# Fitting an antibody to the lysine-rimmed helical face of a STAS domain

The target is a STAS domain-containing protein from Pseudoalteromonas. STAS domains are best known from sulfate transporters and bacterial anti-sigma factor antagonists. The chemical problem is a split surface: the site is mostly helical, with greasy and aromatic side chains in the middle and lysines and glutamates scattered around them. A binder has to cover the greasy part without burying charges that have no partner, and it has to set the right charge opposite each charged residue at the rim.

The binder is an antibody Fv, with the heavy chain written H: and the light chain L:. Nothing here has been measured in a lab: the structures are models, and each effect is called from how favorably a structure prediction model rates the interface.

Target sequence: MIGHGKISCTWQSNILHLNVFGPFNVIGVKSAFEELKKQATICSQDTWYRIDVIDEQTLGCPEVMKIIGQTYVWSLENNCQMIAIVCANRVQLSLLNAFIEKSGLNIRAFTNQEEAIATLHNLSTQRG

Starting antibody, the first template: VH: EVQLQQSGAEVVRSGASVKLSCTASGFTLSDFAIHWVKQRPEKGLEWIGWIWTDGMTDYVPKFQGKATMTADTSSNTAYLQLSSLTSEDTAVYYCNARKEFSLNYVDYWGQGTLVTVSA VL: DIVMTQSQKFMSTSVGDRVSITCKASQNVDKFLAWYQQKPGQSPKLMIYSASKRYTGVPDRFTGSGSGTDFTLTISNMQSEDLADYFCQQALEDPETFGAGTKLELK

The predicted pose of the binder on its target:
Amino acid sequence: MIGHGKISCTWQSNILHLNVFGPFNVIGVKSAFEELKKQATICSQDTWYRIDVIDEQTLGCPEVMKIIGQTYVWSLENNCQMIAIVCANRVQLSLLNAFIEKSGLNIRAFTNQEEAIATLHNLSTQRG
Amino acid sequence: EVQLQQSGAEVVRSGASVKLSCTASGFTLSDFAIHWVKQRPEKGLEWIGWIWTDGMTDYVPKFQGKATMTADTSSNTAYLQLSSLTSEDTAVYYCNARKEFSLNYVDYWGQGTLVTVSA
Amino acid sequence: DIVMTQSQKFMSTSVGDRVSITCKASQNVDKFLAWYQQKPGQSPKLMIYSASKRYTGVPDRFTGSGSGTDFTLTISNMQSEDLADYFCQQALEDPETFGAGTKLELK
């Protein structure tokens, strides 16, 4: 079975930027999770922030969505202070807002990448 | 007082259907994922699937067609329907409400419902 | 499916002992591993979640450890009320799967 979907990761200060390219199958999202864990261990600071820029195909079937949600839990349990998710469309925004409300996780969904970056940057400098 | 109350024991004929209920009190079921678990003494615990009250579900493949999970937010109740019953369906069935993807983990279990399938 | 193996089906123990129950996953489950206690006629009771976090109300003599594929539940200073079946469960991917259980019995 061949994995589908990928992420690319870039650190800017203590903010990890993920560009997320769907569609994912289970093999693909597990592989992306391993890459996320690898990249997160590179941070030299005690705390970090995560921003996901997702494409139109990222959100998929329930078993993939479960693992995507688990990547959020993993990050927040491993010193990530907040996650921003930049949605490609308003359907994704609505789905993620419902998930965020149900979970209570420290996640915020956006449709504007500059706003998301500014939000995380303001939070990270308040700790400094 | 937080409680998941499951419907009472069932004795049903082979080939029939049964619908089990799991009613939450002291909390709002729509904030939780509802899992169903089958337990037989010789087979241990088997996960059937999960449901959110908005209708999103996932089932173990062998239970697709056998089990149907539904939920009713107005009655704060989740349901498990089992169809085409055979002796292999004789078991205790638990509902398990979990606050999925939460750092403040919450895990509530119903008392279980015994289903006995007679020939 | 991820197979959860508990190689010890039964363990004889005495009050005051330190008991370690092991669980091995057939694939990496990270820390998405729970330990449940079950007594006869009762529903499962969550003891440990996320491999090492004690659930509310669980005594501190219960300790979970491990990540990836190898996990241990340790009971220090075992008490008579700790005699039960103990199951591990992975919750990383569907279908969620349980170990076959380890029953603690008095020596």

Numbering runs sequentially along each chain as shown, so it won't match the usual antibody schemes. Residues without a prefix belong to the target.

In the starting model, H:F101 and L:F32 cover the middle of the site, around Q70. H:L103 sits beside them against L76, E77 and L105. Around the rim, H:D54 pairs with K102, L:D30 with K37, L:E93 with K30, L:K53 with E77, and both L:D94 and L:E96 with K66.

## CDR-L3 above K30, F33 and Q70

The first step is the substitution L:L92F. L:L92 is in CDR-L3, and its only listed contact is a hydrogen bond from its backbone to Q70. L:L92F is worth a look, because it is predicted to improve binding to the target. The new ring rests against K30, F33, I67 and Q70. A likely reason is that a larger, aromatic side chain covers more of this mostly greasy patch. The template now carries L:F92.

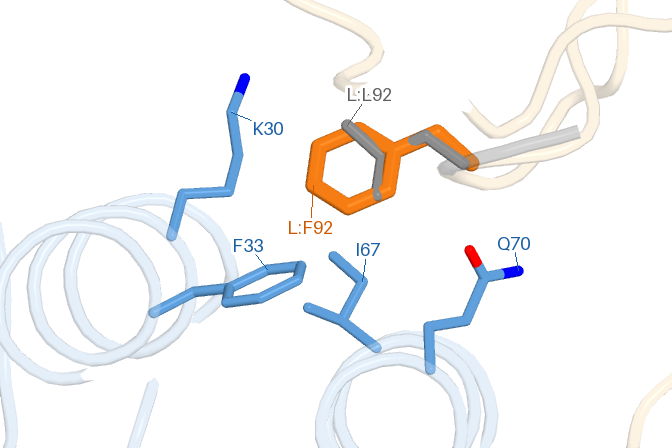
Close-up of L:L92F, with target residues K30, F33, I67 and Q70. Each close-up shows one of several predicted models, with close polar atoms joined by dashes; a bond that most other predictions lack is treated as absent in the text.

The next step stays at that position with L:F92R, replacing the ring that lies against K30, F33, I67 and Q70. Carrying L:F92R, the binder is probably much weaker than the template, according to the model. No trustworthy placement of the variant comes back, so there are no new contacts to read. The inference is that a positive charge suits neither the greasy surface nor nearby K30. The template keeps L:F92.

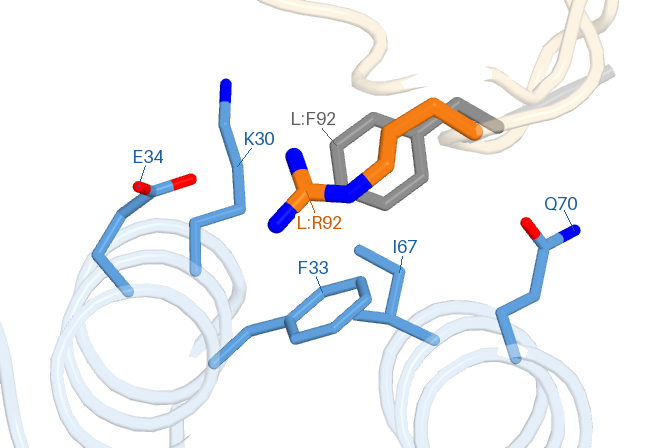
Close-up of L:F92R, laid onto the earlier design's pose, with target residues K30, F33, E34, I67 and Q70.

## From the K102 edge back to Q70

H:S30T moves to CDR-H1, where H:S30 only grazes K102. Entry for the H:S30T variant: predicted to be an equivalent binder. H:T30 makes the same glancing contact. One extra methyl at the edge of the interface probably has little to act on. The template keeps H:S30.

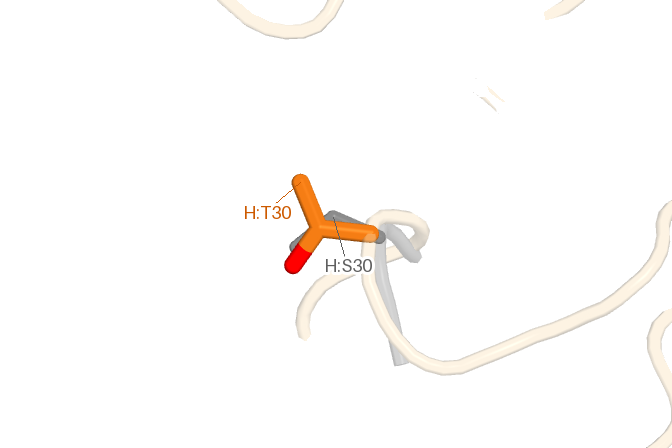
Close-up of H:S30T, with no target residue close enough to be drawn.

L:A91V is next door to L:F92 in CDR-L3. L:A91 offers a backbone hydrogen bond to Q70. My annotation for L:A91V is affinity-enhancing, as a prediction. L:V91 keeps that same backbone bond and gains no listed contact, so the contacts don't explain the improvement. The template now carries L:V91 as well as L:F92.

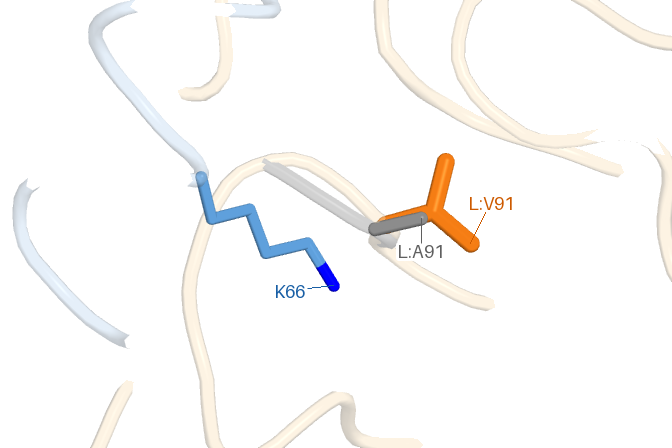
Close-up of L:A91V, with target residue K66.

## The heavy-chain loops near K102, P62 and E63

This step makes three substitutions at once: H:W52Y in CDR-H2, and H:S102T and H:Y105Q in CDR-H3. H:W52 lies against K102, H:S102 brushes V73, S103 and L105, and H:Y105 has no steady contact with the target. The trio is worth a look, because together it is predicted to improve binding to the target. Yet the contacts get thinner. H:Y52 only skims K102, H:T102 brushes V73 and L105, H:Q105 still has no steady partner, and H:F101 no longer rests against Q70. Nothing in that list accounts for the gain, and no single substitution can be credited. All three go into the template.

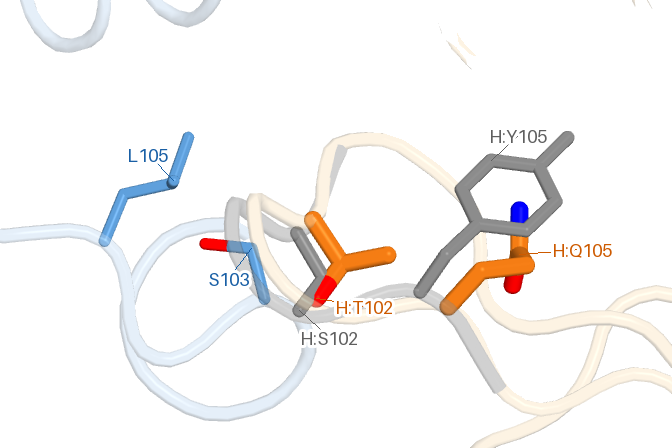
Close-up of H:S102T and H:Y105Q, with target residues S103 and L105.

H:D58H is in CDR-H2. H:D58 sits near E63, negative facing negative, which looks like a flaw. Carrying H:D58H, the binder is probably no different from the template, as modelled. H:H58 now rests against E63. Removing the like charge looks sensible on paper, but this clash may cost little to begin with. The template keeps H:D58.

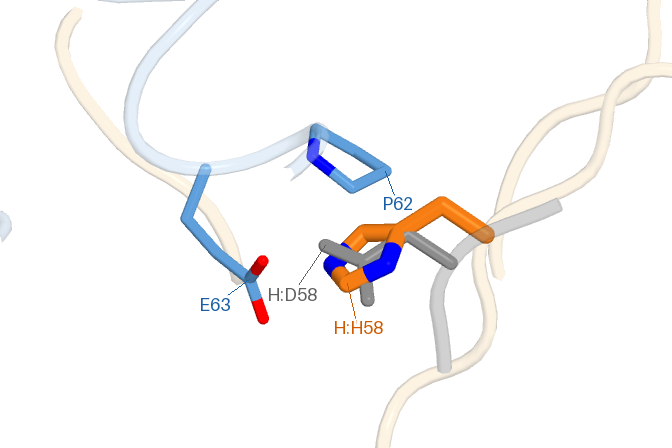
Close-up of H:D58H, with target residues P62 and E63.

H:W50Y is in the same loop, where H:W50 lies against P62. Entry for the H:W50Y variant: an equivalent binder, by prediction. H:Y50 makes only light contact with P62. The inference is that the broad tryptophan surface isn't essential at this proline. The template keeps H:W50.

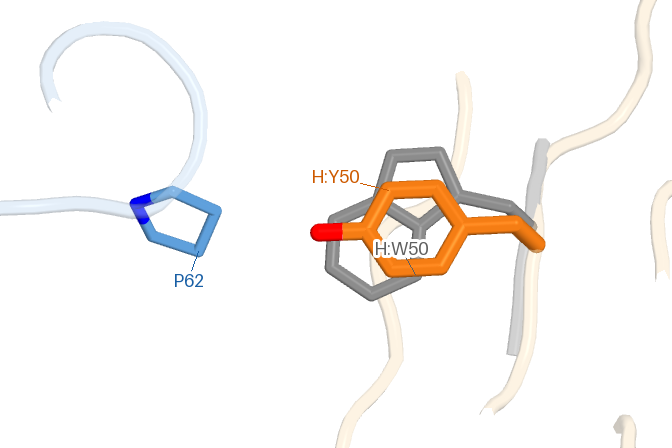
Close-up of H:W50Y, with target residue P62.

## The light-chain side, from I67 to E34

L:F92G returns to CDR-L3. In the current template, L:F92 rests its ring on K30, F33, I67 and Q70, and its backbone also hydrogen-bonds to Q70. The annotation for L:F92G is strongly affinity-reducing, again as a prediction. L:G92 keeps the backbone bond but has no side chain to cover the patch. The surroundings shift too: L:N28 loses its hydrogen bond to E34, L:F32 loses its contact with V73, L:D30 ends up near E34 with like charge, and H:R98 is no longer close to K66. The likely lesson is that the backbone bond can't stand in for the ring. The template keeps L:F92.

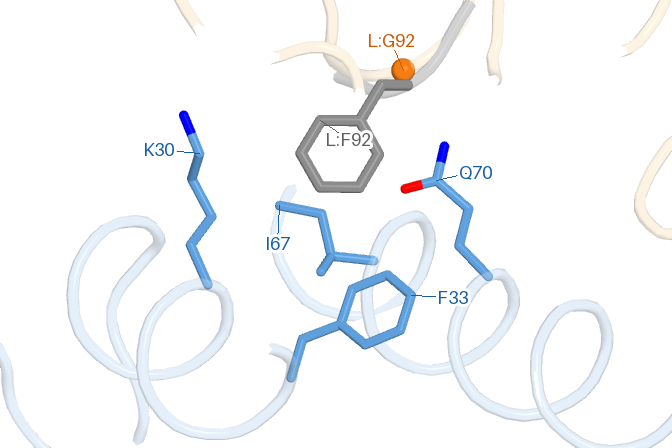
Close-up of L:F92G, with target residues K30, F33, I67 and Q70.

L:N28P is in CDR-L1, where L:N28 hydrogen-bonds to E34. It is worth a look, because it isn't predicted to move binding to the target. L:P28 has no steady contact there, so the bond to E34 disappears at no visible cost. That suggests it contributes little in this model. The template keeps L:N28.

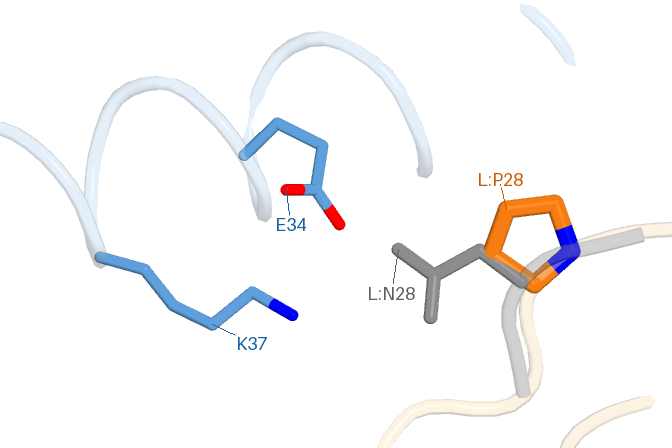
Close-up of L:N28P, with target residues E34 and K37.

## CDR-H3 and the aromatic patch

Three substitutions come together here: H:D58N in CDR-H2, H:F101N in CDR-H3 and L:D30L in CDR-L1. H:D58 is the aspartate near E63, H:F101 lies against K66, G69 and F99, and L:D30 forms a salt bridge with K37. Carrying all three, the binder is probably far weaker than the template, as modelled. The model doesn't settle on a reliable pose, so no new contacts can be described. Trading an aromatic ring for a small polar group and giving up a salt bridge could both hurt, but this step can't separate them. The template stays as it was.

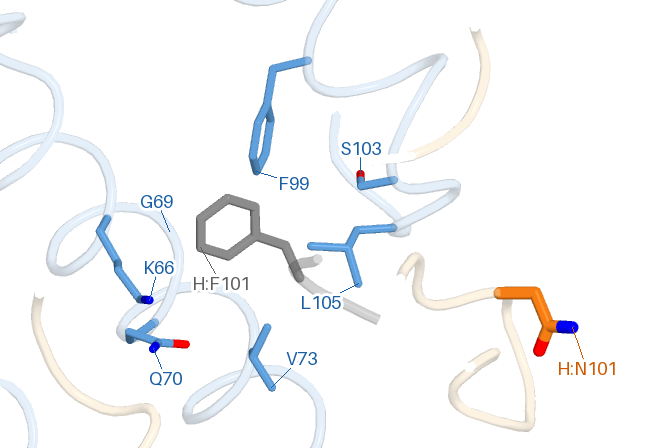
Close-up of H:F101N, laid onto the earlier design's pose, with target residues K66, G69, Q70, V73, F99, S103 and L105.

L:F92I tests a greasy but non-aromatic side chain in place of the ring over K30, F33, I67 and Q70. Entry for the L:F92I variant: a severely impaired binder, by prediction. L:I92 touches K66, I67 and Q70 only lightly, and the backbone bond to Q70 is gone, although H:F101 regains contact with Q70. The probable reason is that isoleucine is smaller and lacks the flat ring, so being greasy isn't enough. The template keeps L:F92.

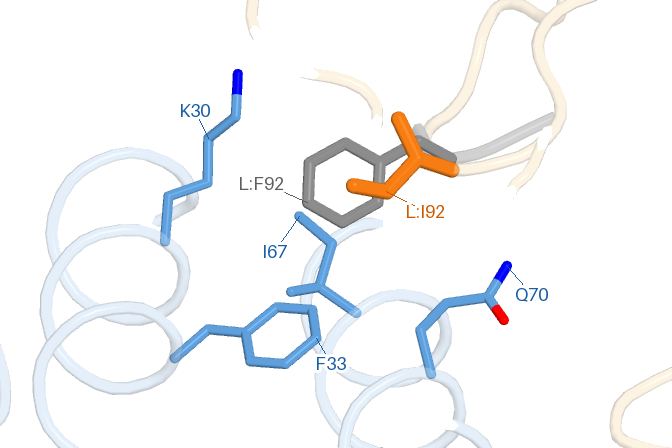
Close-up of L:F92I, with target residues K30, F33, I67 and Q70.

H:F101Q changes the heavy-chain ring on its own, the one that lies against K66, G69 and F99. The annotation is affinity-reducing, as predicted, though less drastically than for L:F92I. H:Q101 still reaches G69, V73 and F99, and the side chain of H:K99 gains a hydrogen bond to the backbone of K102. Meanwhile L:F92 loses its contact with I67 and its backbone bond to Q70. A polar side chain is probably a poorer match for F99 and its surroundings. The template keeps H:F101.

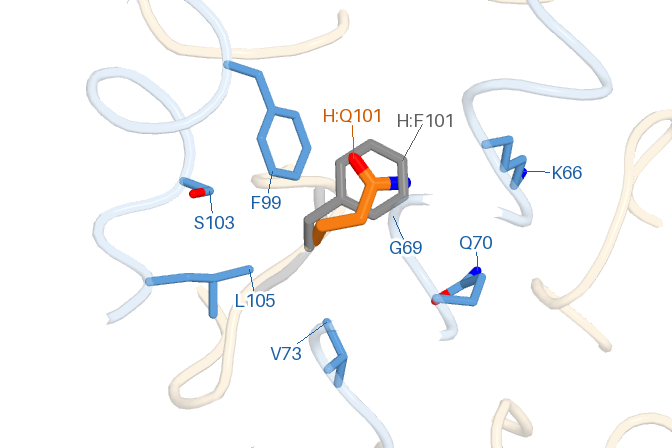
Close-up of H:F101Q, with target residues K66, G69, Q70, V73, F99, S103 and L105.

L:F92Y keeps a ring at position 92 and adds a hydroxyl. The old ring covers K30, F33, I67 and Q70, with the backbone bond to Q70 alongside. L:F92Y is worth a look, because it is predicted to leave binding about where it was. L:Y92 still rests on K30, F33 and I67 and keeps the backbone bond, losing only the side-chain contact with Q70. The aromatic ring seems to be what matters, and the hydroxyl is apparently tolerated. The template keeps L:F92.

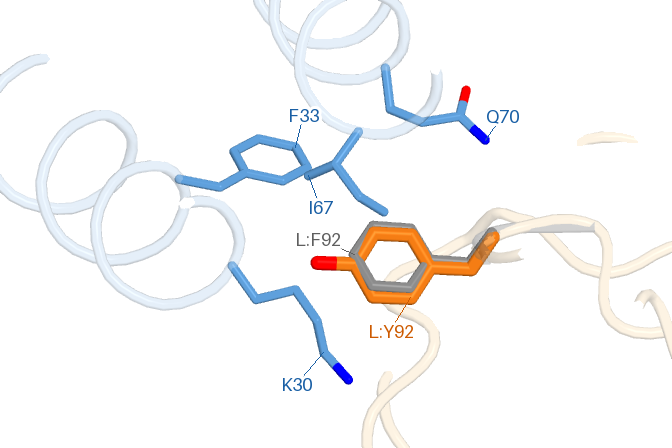
Close-up of L:F92Y, with target residues K30, F33, I67 and Q70.

## The charged rim around K30, K66 and E77

Another trio follows: H:R98L and H:T102S in CDR-H3, with L:E93L in CDR-L3. H:R98 sits near K66 with like charge, H:T102 brushes V73 and L105, and L:E93 forms a salt bridge with K30. Carrying these three, the binder is probably much weaker than the template, according to the model. H:L98 has no steady contact, H:S102 brushes S103 and L105, L:L93 leans on I67, and H:F101 regains Q70. Losing the salt bridge to K30 is a plausible contributor, but the step doesn't isolate it. The template stays as it was.

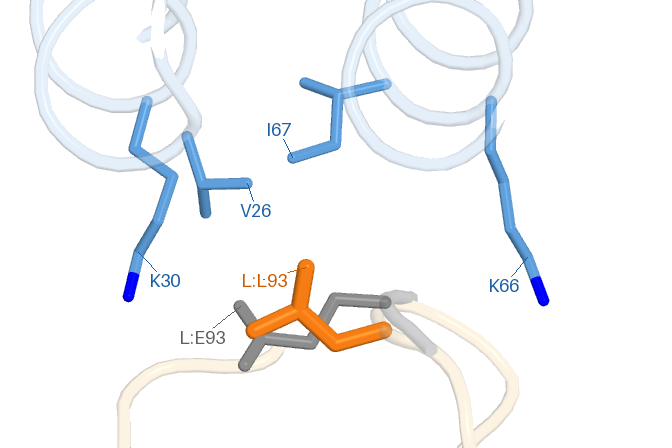
Close-up of L:E93L, with target residues V26, K30, K66 and I67.

The next trio is H:D58R in CDR-H2, L:K53F in CDR-L2 and L:E96F in CDR-L3. H:D58 is near E63 with like charge, L:K53 forms a salt bridge with E77, and L:E96 forms one with K66. Entry for this triple variant: a severely impaired binder, by prediction. No dependable pose emerges, so there are no new contacts to compare. Two salt bridges are given up for phenylalanines, which may outweigh any benefit of an arginine near E63, but the shares can't be assigned. The template stays as it was.

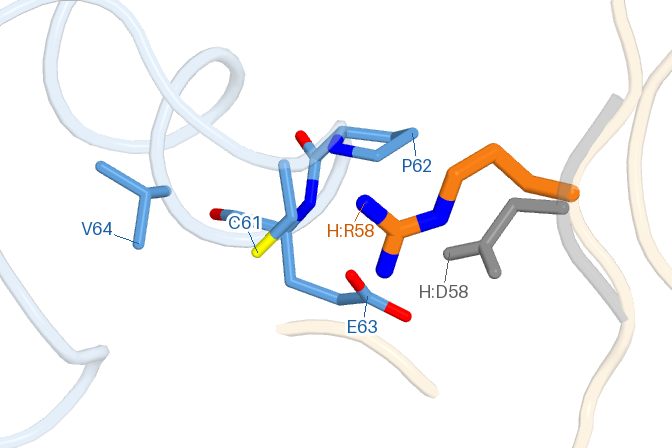
Close-up of H:D58R, laid onto the earlier design's pose, with target residues C61, P62, E63 and V64.

## The complete interface

The best design overall is the template as it now stands, with L:L92F, L:A91V, H:W52Y, H:S102T and H:Y105Q relative to the start. It is predicted to bind far better than the starting antibody, and its modelled interface is a confident one. Whether it binds in reality is unknown.

Final design: VH: EVQLQQSGAEVVRSGASVKLSCTASGFTLSDFAIHWVKQRPEKGLEWIGWIYTDGMTDYVPKFQGKATMTADTSSNTAYLQLSSLTSEDTAVYYCNARKEFTLNQVDYWGQGTLVTVSA VL: DIVMTQSQKFMSTSVGDRVSITCKASQNVDKFLAWYQQKPGQSPKLMIYSASKRYTGVPDRFTGSGSGTDFTLTISNMQSEDLADYFCQQVFEDPETFGAGTKLELK

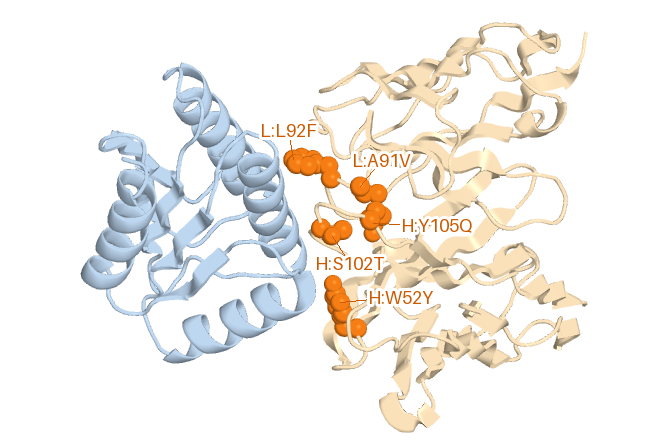
The whole final complex, with the target in pale blue, the binder in pale orange and the side chains that differ from the start as orange spheres.

## What this target wants from a binder

The predictions favor an aromatic side chain at L:92, against K30, F33, I67 and Q70. Phenylalanine and tyrosine rate alike, leucine rates below phenylalanine, and isoleucine, glycine and arginine are far worse. Next door, valine at L:91 is favored over alanine, for reasons the contacts don't show.

H:101 also favors phenylalanine, beside K66, G69 and F99. Glutamine alone weakens the prediction, and asparagine appears only in a failed trio.

At the rim, the sensible default is to keep acids facing K30, K37, K66 and K102, and a lysine facing E77. That advice is softer: the pairs to K30, K37 and E77, and the one from L:E96 to K66, are broken only in combined steps, while H:D54 opposite K102 is never changed.

H:30, H:50 and L:28 look forgiving, at least to the single substitutions tried. So does H:58 with histidine, even though its aspartate faces E63. What to avoid, as far as the predictions go, is losing the ring at L:92, putting a polar side chain at H:101, or trading several rim charges for greasy residues at once.